A tryptophan in a loop, with two phenylalanines on a nearby strand, gives this site its aromatic character. The target is the bacterial Activator of Hsp90 ATPase homologue 1/2-like C-terminal domain-containing protein, and the binder is a helical miniprotein of 64 residues. All structures and effects described here come from computational prediction, and none has been measured.

Target sequence: MCYKLNPFSLMPTEITINAIITSDRKKVWEYYTNSSHITSWNFADPSWHCPAAKVDLVAGGKYFARMEAKDGSFGFDFEAIFDEVKDFQSLSYTMPDGRKVKVQFLDKSPNTEVIVVFDAESENPVEMQRDGWQSILNNFKHYVESN

Starting binder: EPLSEQELPMRLQEATVRLAKLKERGEDVDEVMEEIVDELMEDAGSEDPEFRDAMLRLFRRRFA

Predicted structure:
Amino acid sequence: MCYKLNPFSLMPTEITINAIITSDRKKVWEYYTNSSHITSWNFADPSWHCPAAKVDLVAGGKYFARMEAKDGSFGFDFEAIFDEVKDFQSLSYTMPDGRKVKVQFLDKSPNTEVIVVFDAESENPVEMQRDGWQSILNNFKHYVESN
Amino acid sequence: EPLSEQELPMRLQEATVRLAKLKERGEDVDEVMEEIVDELMEDAGSEDPEFRDAMLRLFRRRFA
């Protein structure tokens, strides 16, 4: 008898992205987790924006961010539940489809390295997912360094 | 399973980034736009032409 659950859905591919940010870890953490900052960086391309965010920064708390195309054609809510929060060091959350995201904040004084590891969705090419998530992280880096 | 409400905007942004990289390299993005939109229509289980047109307008407005 053949086990017919899709074996790739049981072992998701993880994608790793990173950025070195010329700022201390406390500022990087605050700017990543505070909803008033999240709305300034949480989009992958200038044709999109994030008009609202709300973060309950504890295990079991909700992560919410509104995603909208600037031309008004699409608007959707990004939601997740925090699994673990270690102040200034790391956080992780689970999206409604079960995909996990883990974020580490490594002290590289005077800089911070942010490492994001996330589960890939199975249908979209890995490189498209990597490039999209890296674009958001690069936008975050730019925002922290300029503000 | 159809794309979730959360997956669609992530896919659209990822696609926008891919198209931006192709255009930066001097490549013709028009055919790739239509291929991406057709894949998204299939994954969403949609045949709504207004949905297809909205995605194409989003990309064409960004890259025209």

The binder's first helix runs past the target's F76, W48 and A44 to the target helix bearing M128 and D131. Its third helix covers target F74 and forms salt bridges with target D45 and D71. Each variant is compared with the working design, the best so far, which is initially the starting binder. Replacements always refer to the binder.

## Variant 1: positions 6, 14 and 62

Q6D, E14L and R62H together are computed to be strongly unfavorable. Binder D6 touches target F76, giving up the glutamine's contacts with F78, P96 and the backbone of E79. Binder L14 trades a hydrogen bond to target N124 for packing on M128 and G132. Binder H62 still reaches target S47 but loses the salt bridge to D45. The lost polar contacts may outweigh the new packing, though no single replacement can be blamed.

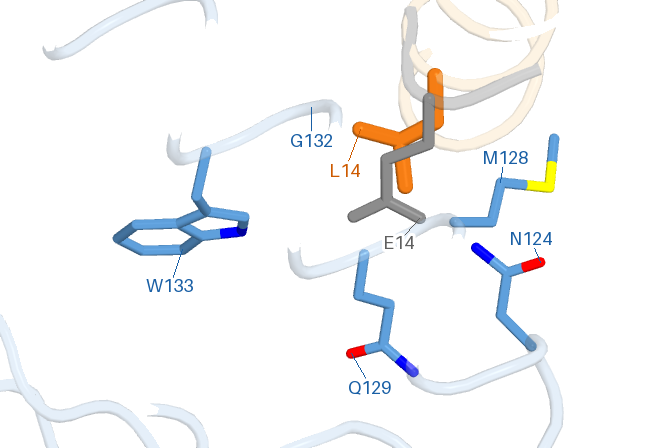
E14L near target N124, M128 and G132, with the old side chain in gray, the new one in orange and target residues in blue. In every panel, a dashed line is a polar contact in that particular model; the discussion ignores those that don't recur across predictions.

## Variant 2: positions 5, 14, 58 and 62

The combination of E5V, E14L, L58F and R62S is computed to be neutral and is not kept. Binder V5 lets go of target F76, L14 rests on target M128, and the short S62 loses the bridge to target D45. Meanwhile, binder F58 adds target S47 and A69 to the leucine's contacts with W48 and F74. Broader packing may offset the losses, and the D45 bridge appears dispensable in this setting.

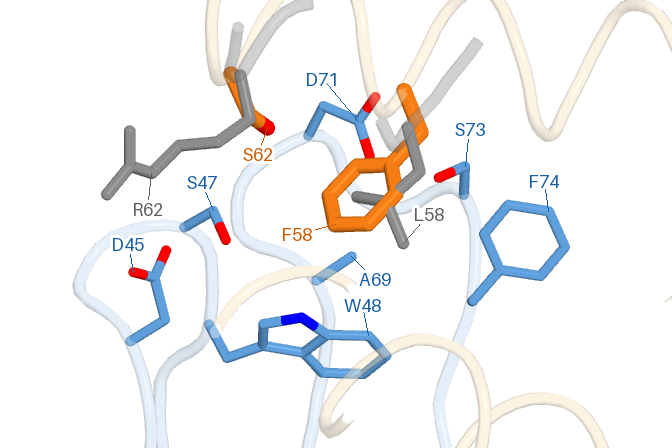
L58F and R62S beside target D45, S47, W48, A69 and F74.

## Variant 3: positions 7, 13 and 54

With E7Y, Q13E and A54W, the computed effect is very unfavorable. Binder Y7 packs on target D97, removing a like-charge pairing. Binder W54 extends from target F74 to S73, while binder F51 loses F74. Binder E13 keeps the glutamine's contacts with target A44 and W48 but brings a negative charge near target D45. That charge or the tryptophan's bulk could be responsible.

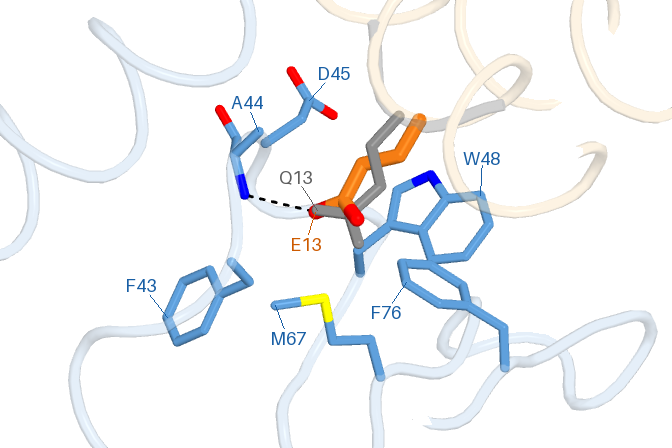
Q13E among target A44, D45, W48 and F76.

## Variant 4: position 58

L58K alone is computed to be highly unfavorable. The leucine packs on target W48 and F74, whereas the lysine leaves W48 and lies against S73 and F74. Binder A54 also loses target F74. This aromatic patch probably needs a hydrophobic partner, as the tolerance of phenylalanine in variant 2 also suggests.

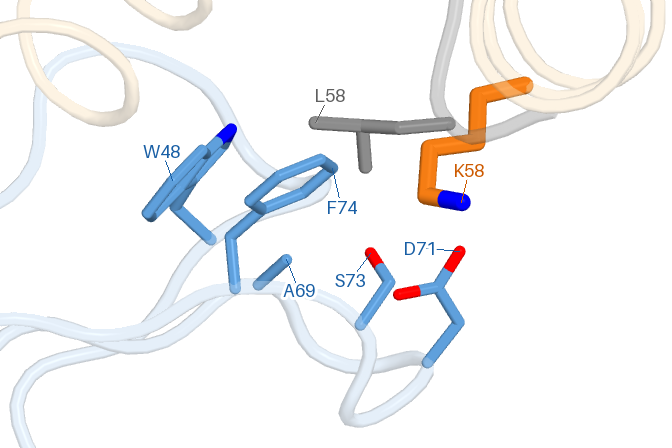
L58K with target W48, S73 and F74.

## Variant 5: position 6

Q6T makes no appreciable computed difference, so glutamine stays. The threonine packs on target F76 and F78 but reaches neither P96 nor the backbone of E79. The glutamine's hydrogen bond there seems to be replaceable.

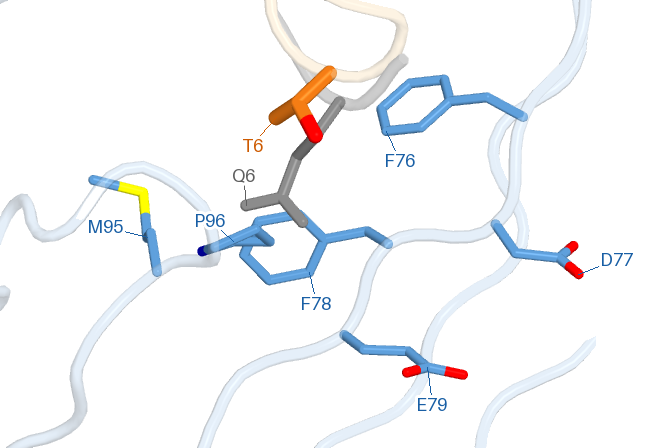
Q6T near target F76, F78, E79 and P96.

## Variant 6: positions 16, 18, 61 and 62

Making T16Y, R18N, R61K and R62W at once is computed to be severely unfavorable. The original residues touch target D45, M128, D71 and S47, but the variant cannot be placed on the target reliably, so its contacts are unknown. Crowding from two large rings beside the target's D45 loop is only a possibility.

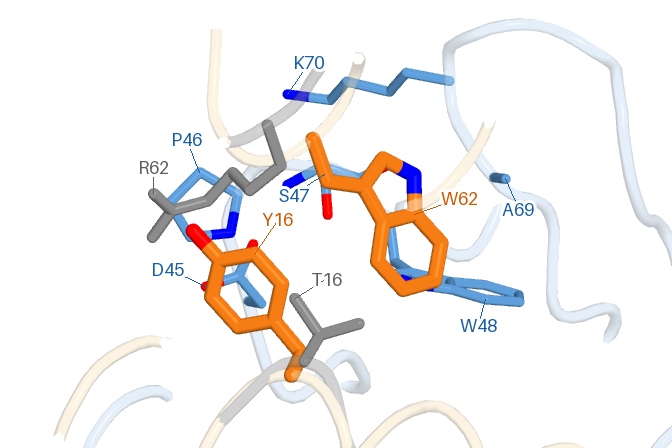
R62W and T16Y, laid onto the working design's pose, near target D45, S47 and W48.

## Variant 7: position 13

Q13M is computed to be favorable, and this variant becomes the working design. The methionine gives up a hydrogen bond to the backbone of target A44, keeps the packing on A44 and W48, and also reaches F76. A flexible, nonpolar chain plausibly suits this aromatic hollow better than an amide does. Elsewhere, binder Q6 now bonds to the backbone of target D77, and binder L58 shifts from target F74 to A69.

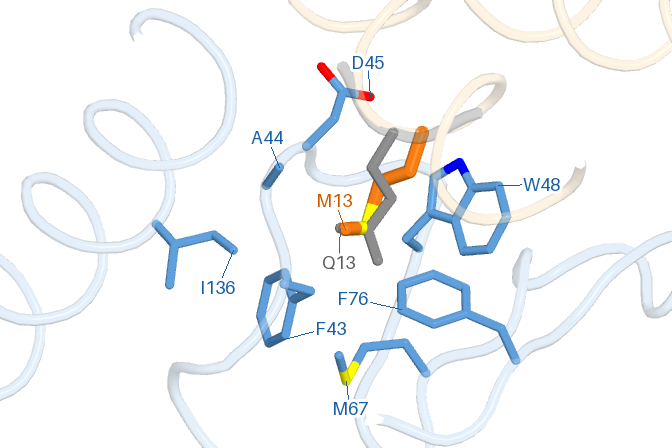
Q13M among target F43, A44, W48, M67 and F76.

## Variant 8: position 6

On its own, Q6D is computed to be neutral and is set aside. The aspartate keeps contact with target F76 and loses the backbone bond to D77. This makes it a less likely culprit in variant 1, although the surrounding design now differs.

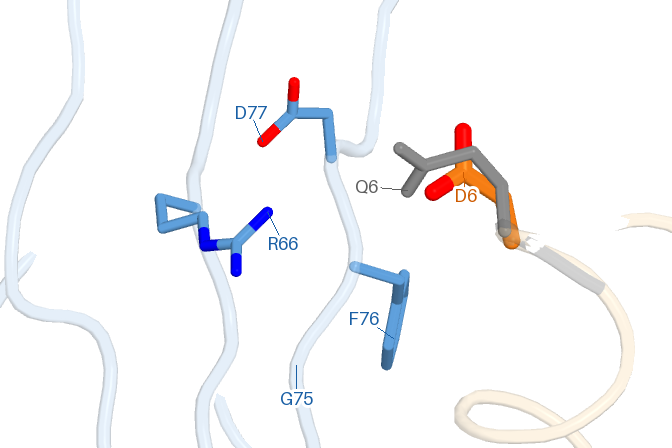
Q6D beside target F76 and D77.

## Variant 9: position 61

The computed result for R61L is essentially unchanged, and arginine is retained. The leucine only grazes target D71, with which the arginine forms a salt bridge. That bridge apparently adds little, perhaps because water competes for both charges.

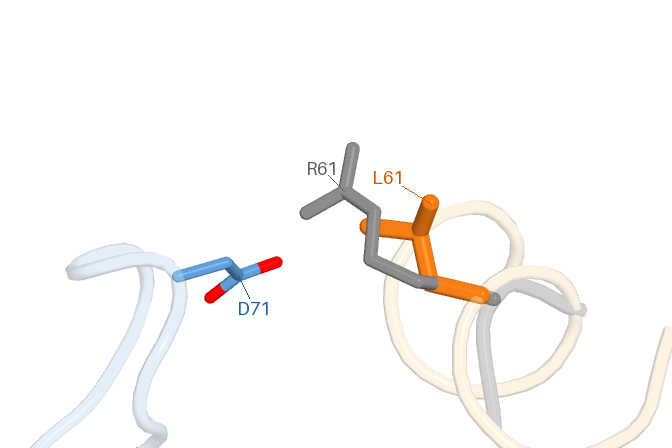
R61L opposite target D71.

## Variant 10: position 5

E5L is likewise computed to be neutral and is not adopted. The glutamate merely brushes target G75, and the leucine finds no lasting partner. Binder Q6 and R61 lose their bonds to target D77 and D71 without evident cost.

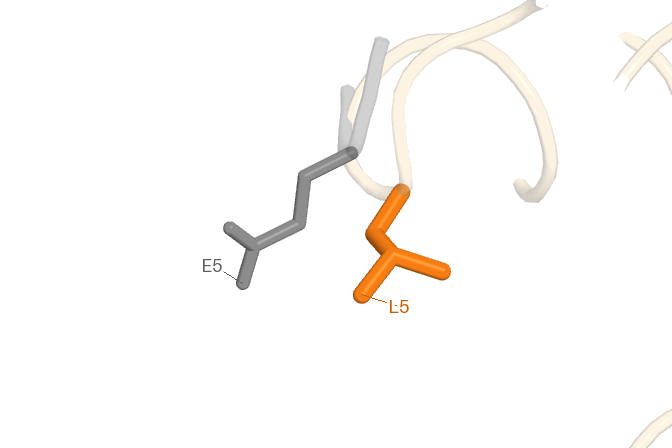
E5L, with no target residue close enough to be drawn.

## Variant 11: positions 5, 11, 58 and 61

Taken together, E5L, R11K, L58V and R61Q are computed to be unfavorable. Binder L5 again has no stable contact, and Q61 drops the bridge to target D71. Binder K11 exchanges a hydrogen bond to target N124 for a salt bridge with E121. The shorter V58 touches target F74 instead of W48 and A69. Since single replacements at 5 and 61 are tolerated, suspicion falls on the lost W48 contact, though the lysine may contribute.

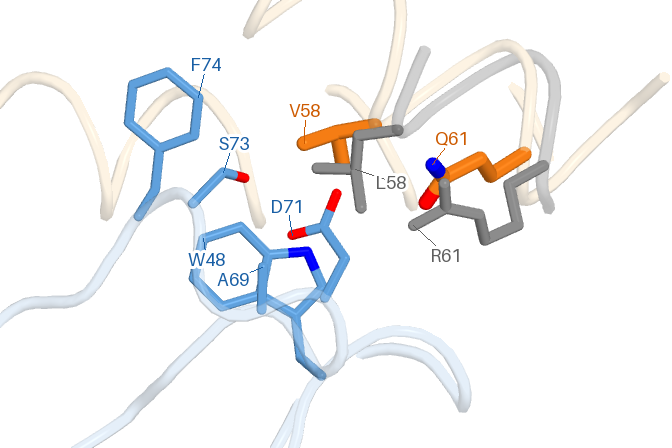
L58V and R61Q near target W48, A69, D71 and F74.

## Variant 12: positions 13, 14 and 16

M13Q, E14F and T16V have an unfavorable computed effect. Binder Q13 regains its bond to target A44 but loses F76. Binder F14 gives up target N124 to pack on A44, Q129, G132 and W133, and V16 touches target D45 as threonine does. Undoing the helpful methionine is a likely cost, which leaves the phenylalanine's own effect unclear.

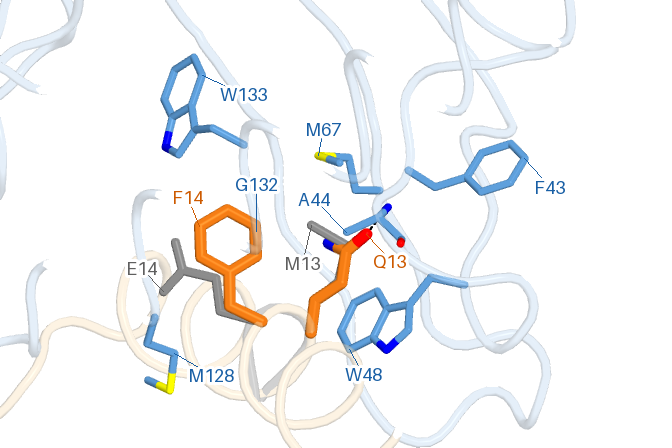
M13Q and E14F with target A44, W48, G132 and W133.

## Variant 13: position 62

R62Y is computed to be strongly unfavorable. The tyrosine lies on target S47 and D71 and loses the salt bridge to D45. In addition, binder L58 comes off target W48 and R61 loses its bridge to target D71. Because serine is tolerated here in variant 2, albeit with other replacements, the ring's disturbance of its neighbors may matter along with the missing charge.

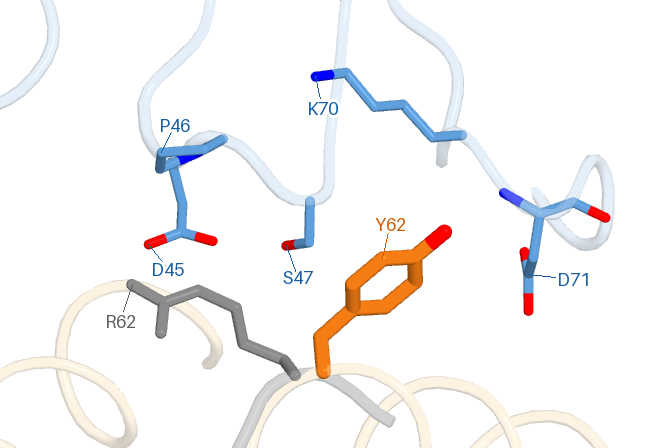
R62Y beside target D45, S47 and D71.

## Variant 14: position 6

Q6T, now in the design carrying M13, is again computed to be neutral and is left out. The threonine packs on target F76 without the bond to the D77 backbone, further evidence that this bond is optional.

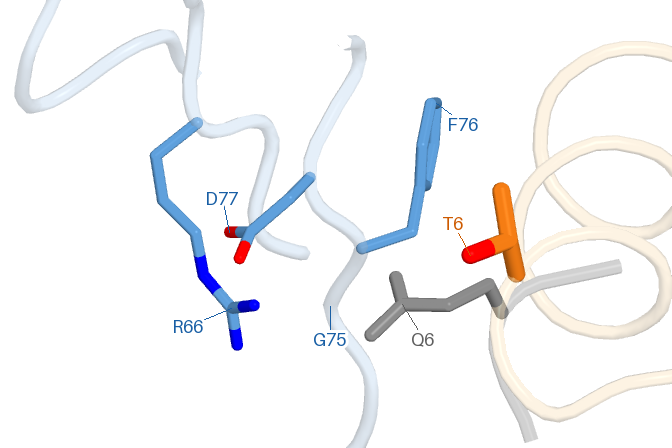
Q6T next to target F76 and D77.

## Variant 15: positions 6, 11 and 55

A large unfavorable effect is computed for Q6L, R11N and M55I. Binder L6 loses target F76 and D77, while N11 preserves the hydrogen bond to target N124 and I55 still packs on target F74. New contacts from binder L3 to target F74, and from binder M10 to target F78 and W133, suggest that the first helix shifts. The contacts do not clearly account for so large a loss.

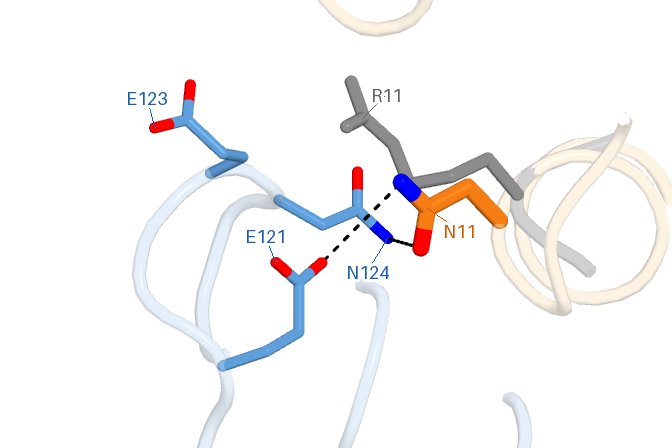
R11N near target E121, E123 and N124.

## Variant 16: position 14

E14W comes out neutral in the computation and is not carried forward. The tryptophan removes a like-charge pairing with target E121 and packs on M128, G132 and W133, giving up the bond to N124. However, binder M13 loses target A44 and binder V17 loses target D131. The large ring may displace as much useful packing as it adds.

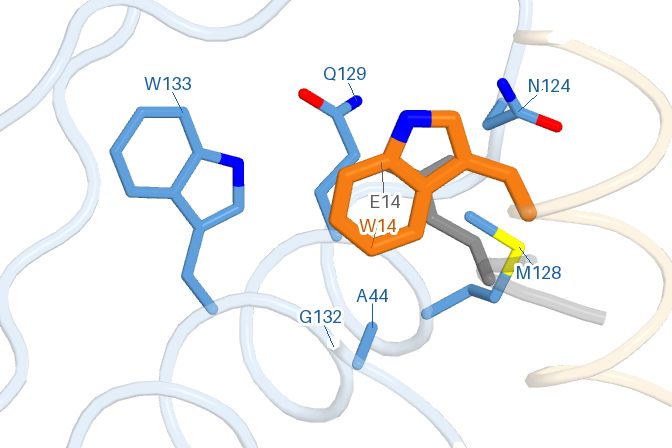
E14W against target M128, G132 and W133.

## Variant 17: position 16

T16Q is computed to be unfavorable. The glutamine keeps contact with target D45 and adds hydrogen bonds to S47 and W48, but binder L12 and L58 both lose their packing on that tryptophan. The longer polar chain seems to intrude on hydrophobic contacts worth more than its new bonds.

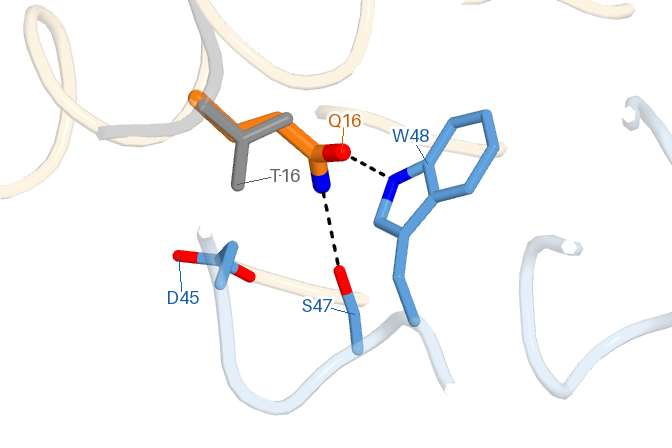
T16Q beside target D45, S47 and W48.

## Variant 18: positions 9, 10 and 18

Jointly, P9A, M10Q and R18Q are computed to be favorable, and all three enter the working design. Binder A9 keeps target G75 and F76 but loses F74, Q10 stays on target F76, and Q18 has only slight contact with target M128. Binder M13 gains target M67, and binder Q6 packs on target D77. These modest shifts do not explain the gain well. Removing a proline may let the first helix form more regularly, but that replacement is not tested alone.

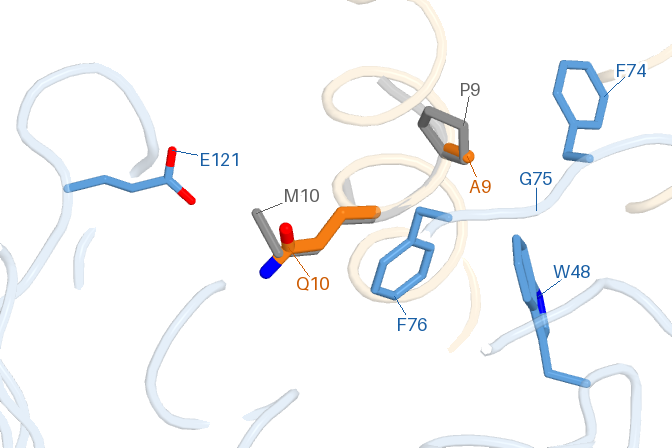
P9A and M10Q near target F74, G75 and F76.

## Variant 19: positions 11, 14, 37 and 51

For R11N, E14F, V37A and F51L, the computed effect is favorable, and all four are kept. Binder F14 ends the like-charge pairing with target E121 and packs on A44, M128, G132 and W133. Its former hydrogen bond to target N124 is now supplied by binder N11. Binder L51 packs on target F74, which the phenylalanine only skims, and position 37 remains clear of the target. Binder Q18 also gains a hydrogen bond to target D131. E14F and R11N each appear in an unfavorable variant earlier, so the credit belongs to this combination.

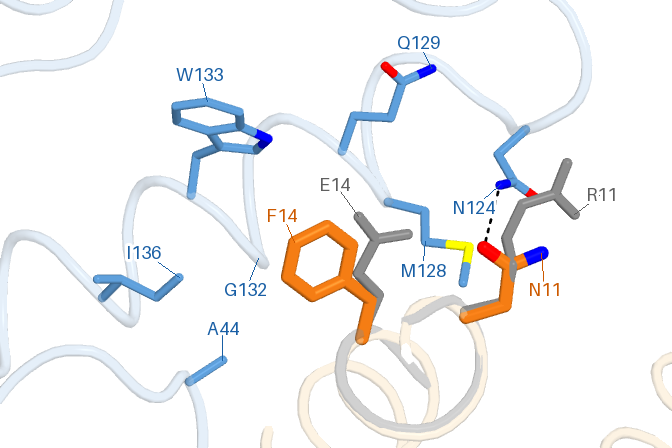
E14F and R11N with target A44, N124, M128, G132 and W133.

## The resulting design

Variant 19 is the best design overall. It is computed to be far more favorable than the starting binder, with a confidently predicted interface, and carries P9A, M10Q, R11N, Q13M, E14F, R18Q, V37A and F51L.

Final binder: EPLSEQELAQNLMFATVQLAKLKERGEDVDEVMEEIADELMEDAGSEDPELRDAMLRLFRRRFA

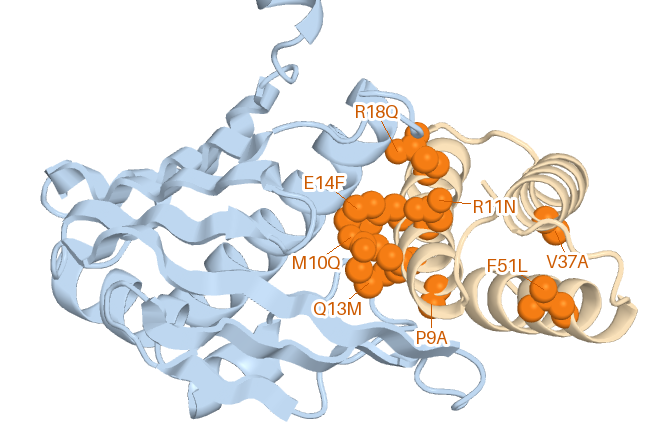
The whole final complex, with the target in pale blue, the binder in pale orange and side chains that differ from the start as orange spheres.

## What the target wants

The predictions favor hydrophobic cover for target W48, F74 and F76. Methionine at binder position 13 is the only gain shown by a single replacement. Leucines at binder 12 and 58 also pack on W48, while binder L51, A54 and M55 cover F74. With less certainty, since they arrive in groups, the predictions also favor alanine at binder 9 and phenylalanine at binder 14, against target G132 and W133.

Polar contacts border this core: binder N11 pairs with target N124, Q18 and K21 with target D131, and R62 with target D45. Binder positions 5 and 61 tolerate leucine, and position 6 accepts threonine or aspartate.

The replacements to avoid are lysine at binder 58, glutamine at 16 and tyrosine at 62, and every variant with a ring at 62 fares poorly. Each of these three single replacements pulls position 58 off target W48, so the predictions favor preserving that packing over adding hydrogen bonds around it.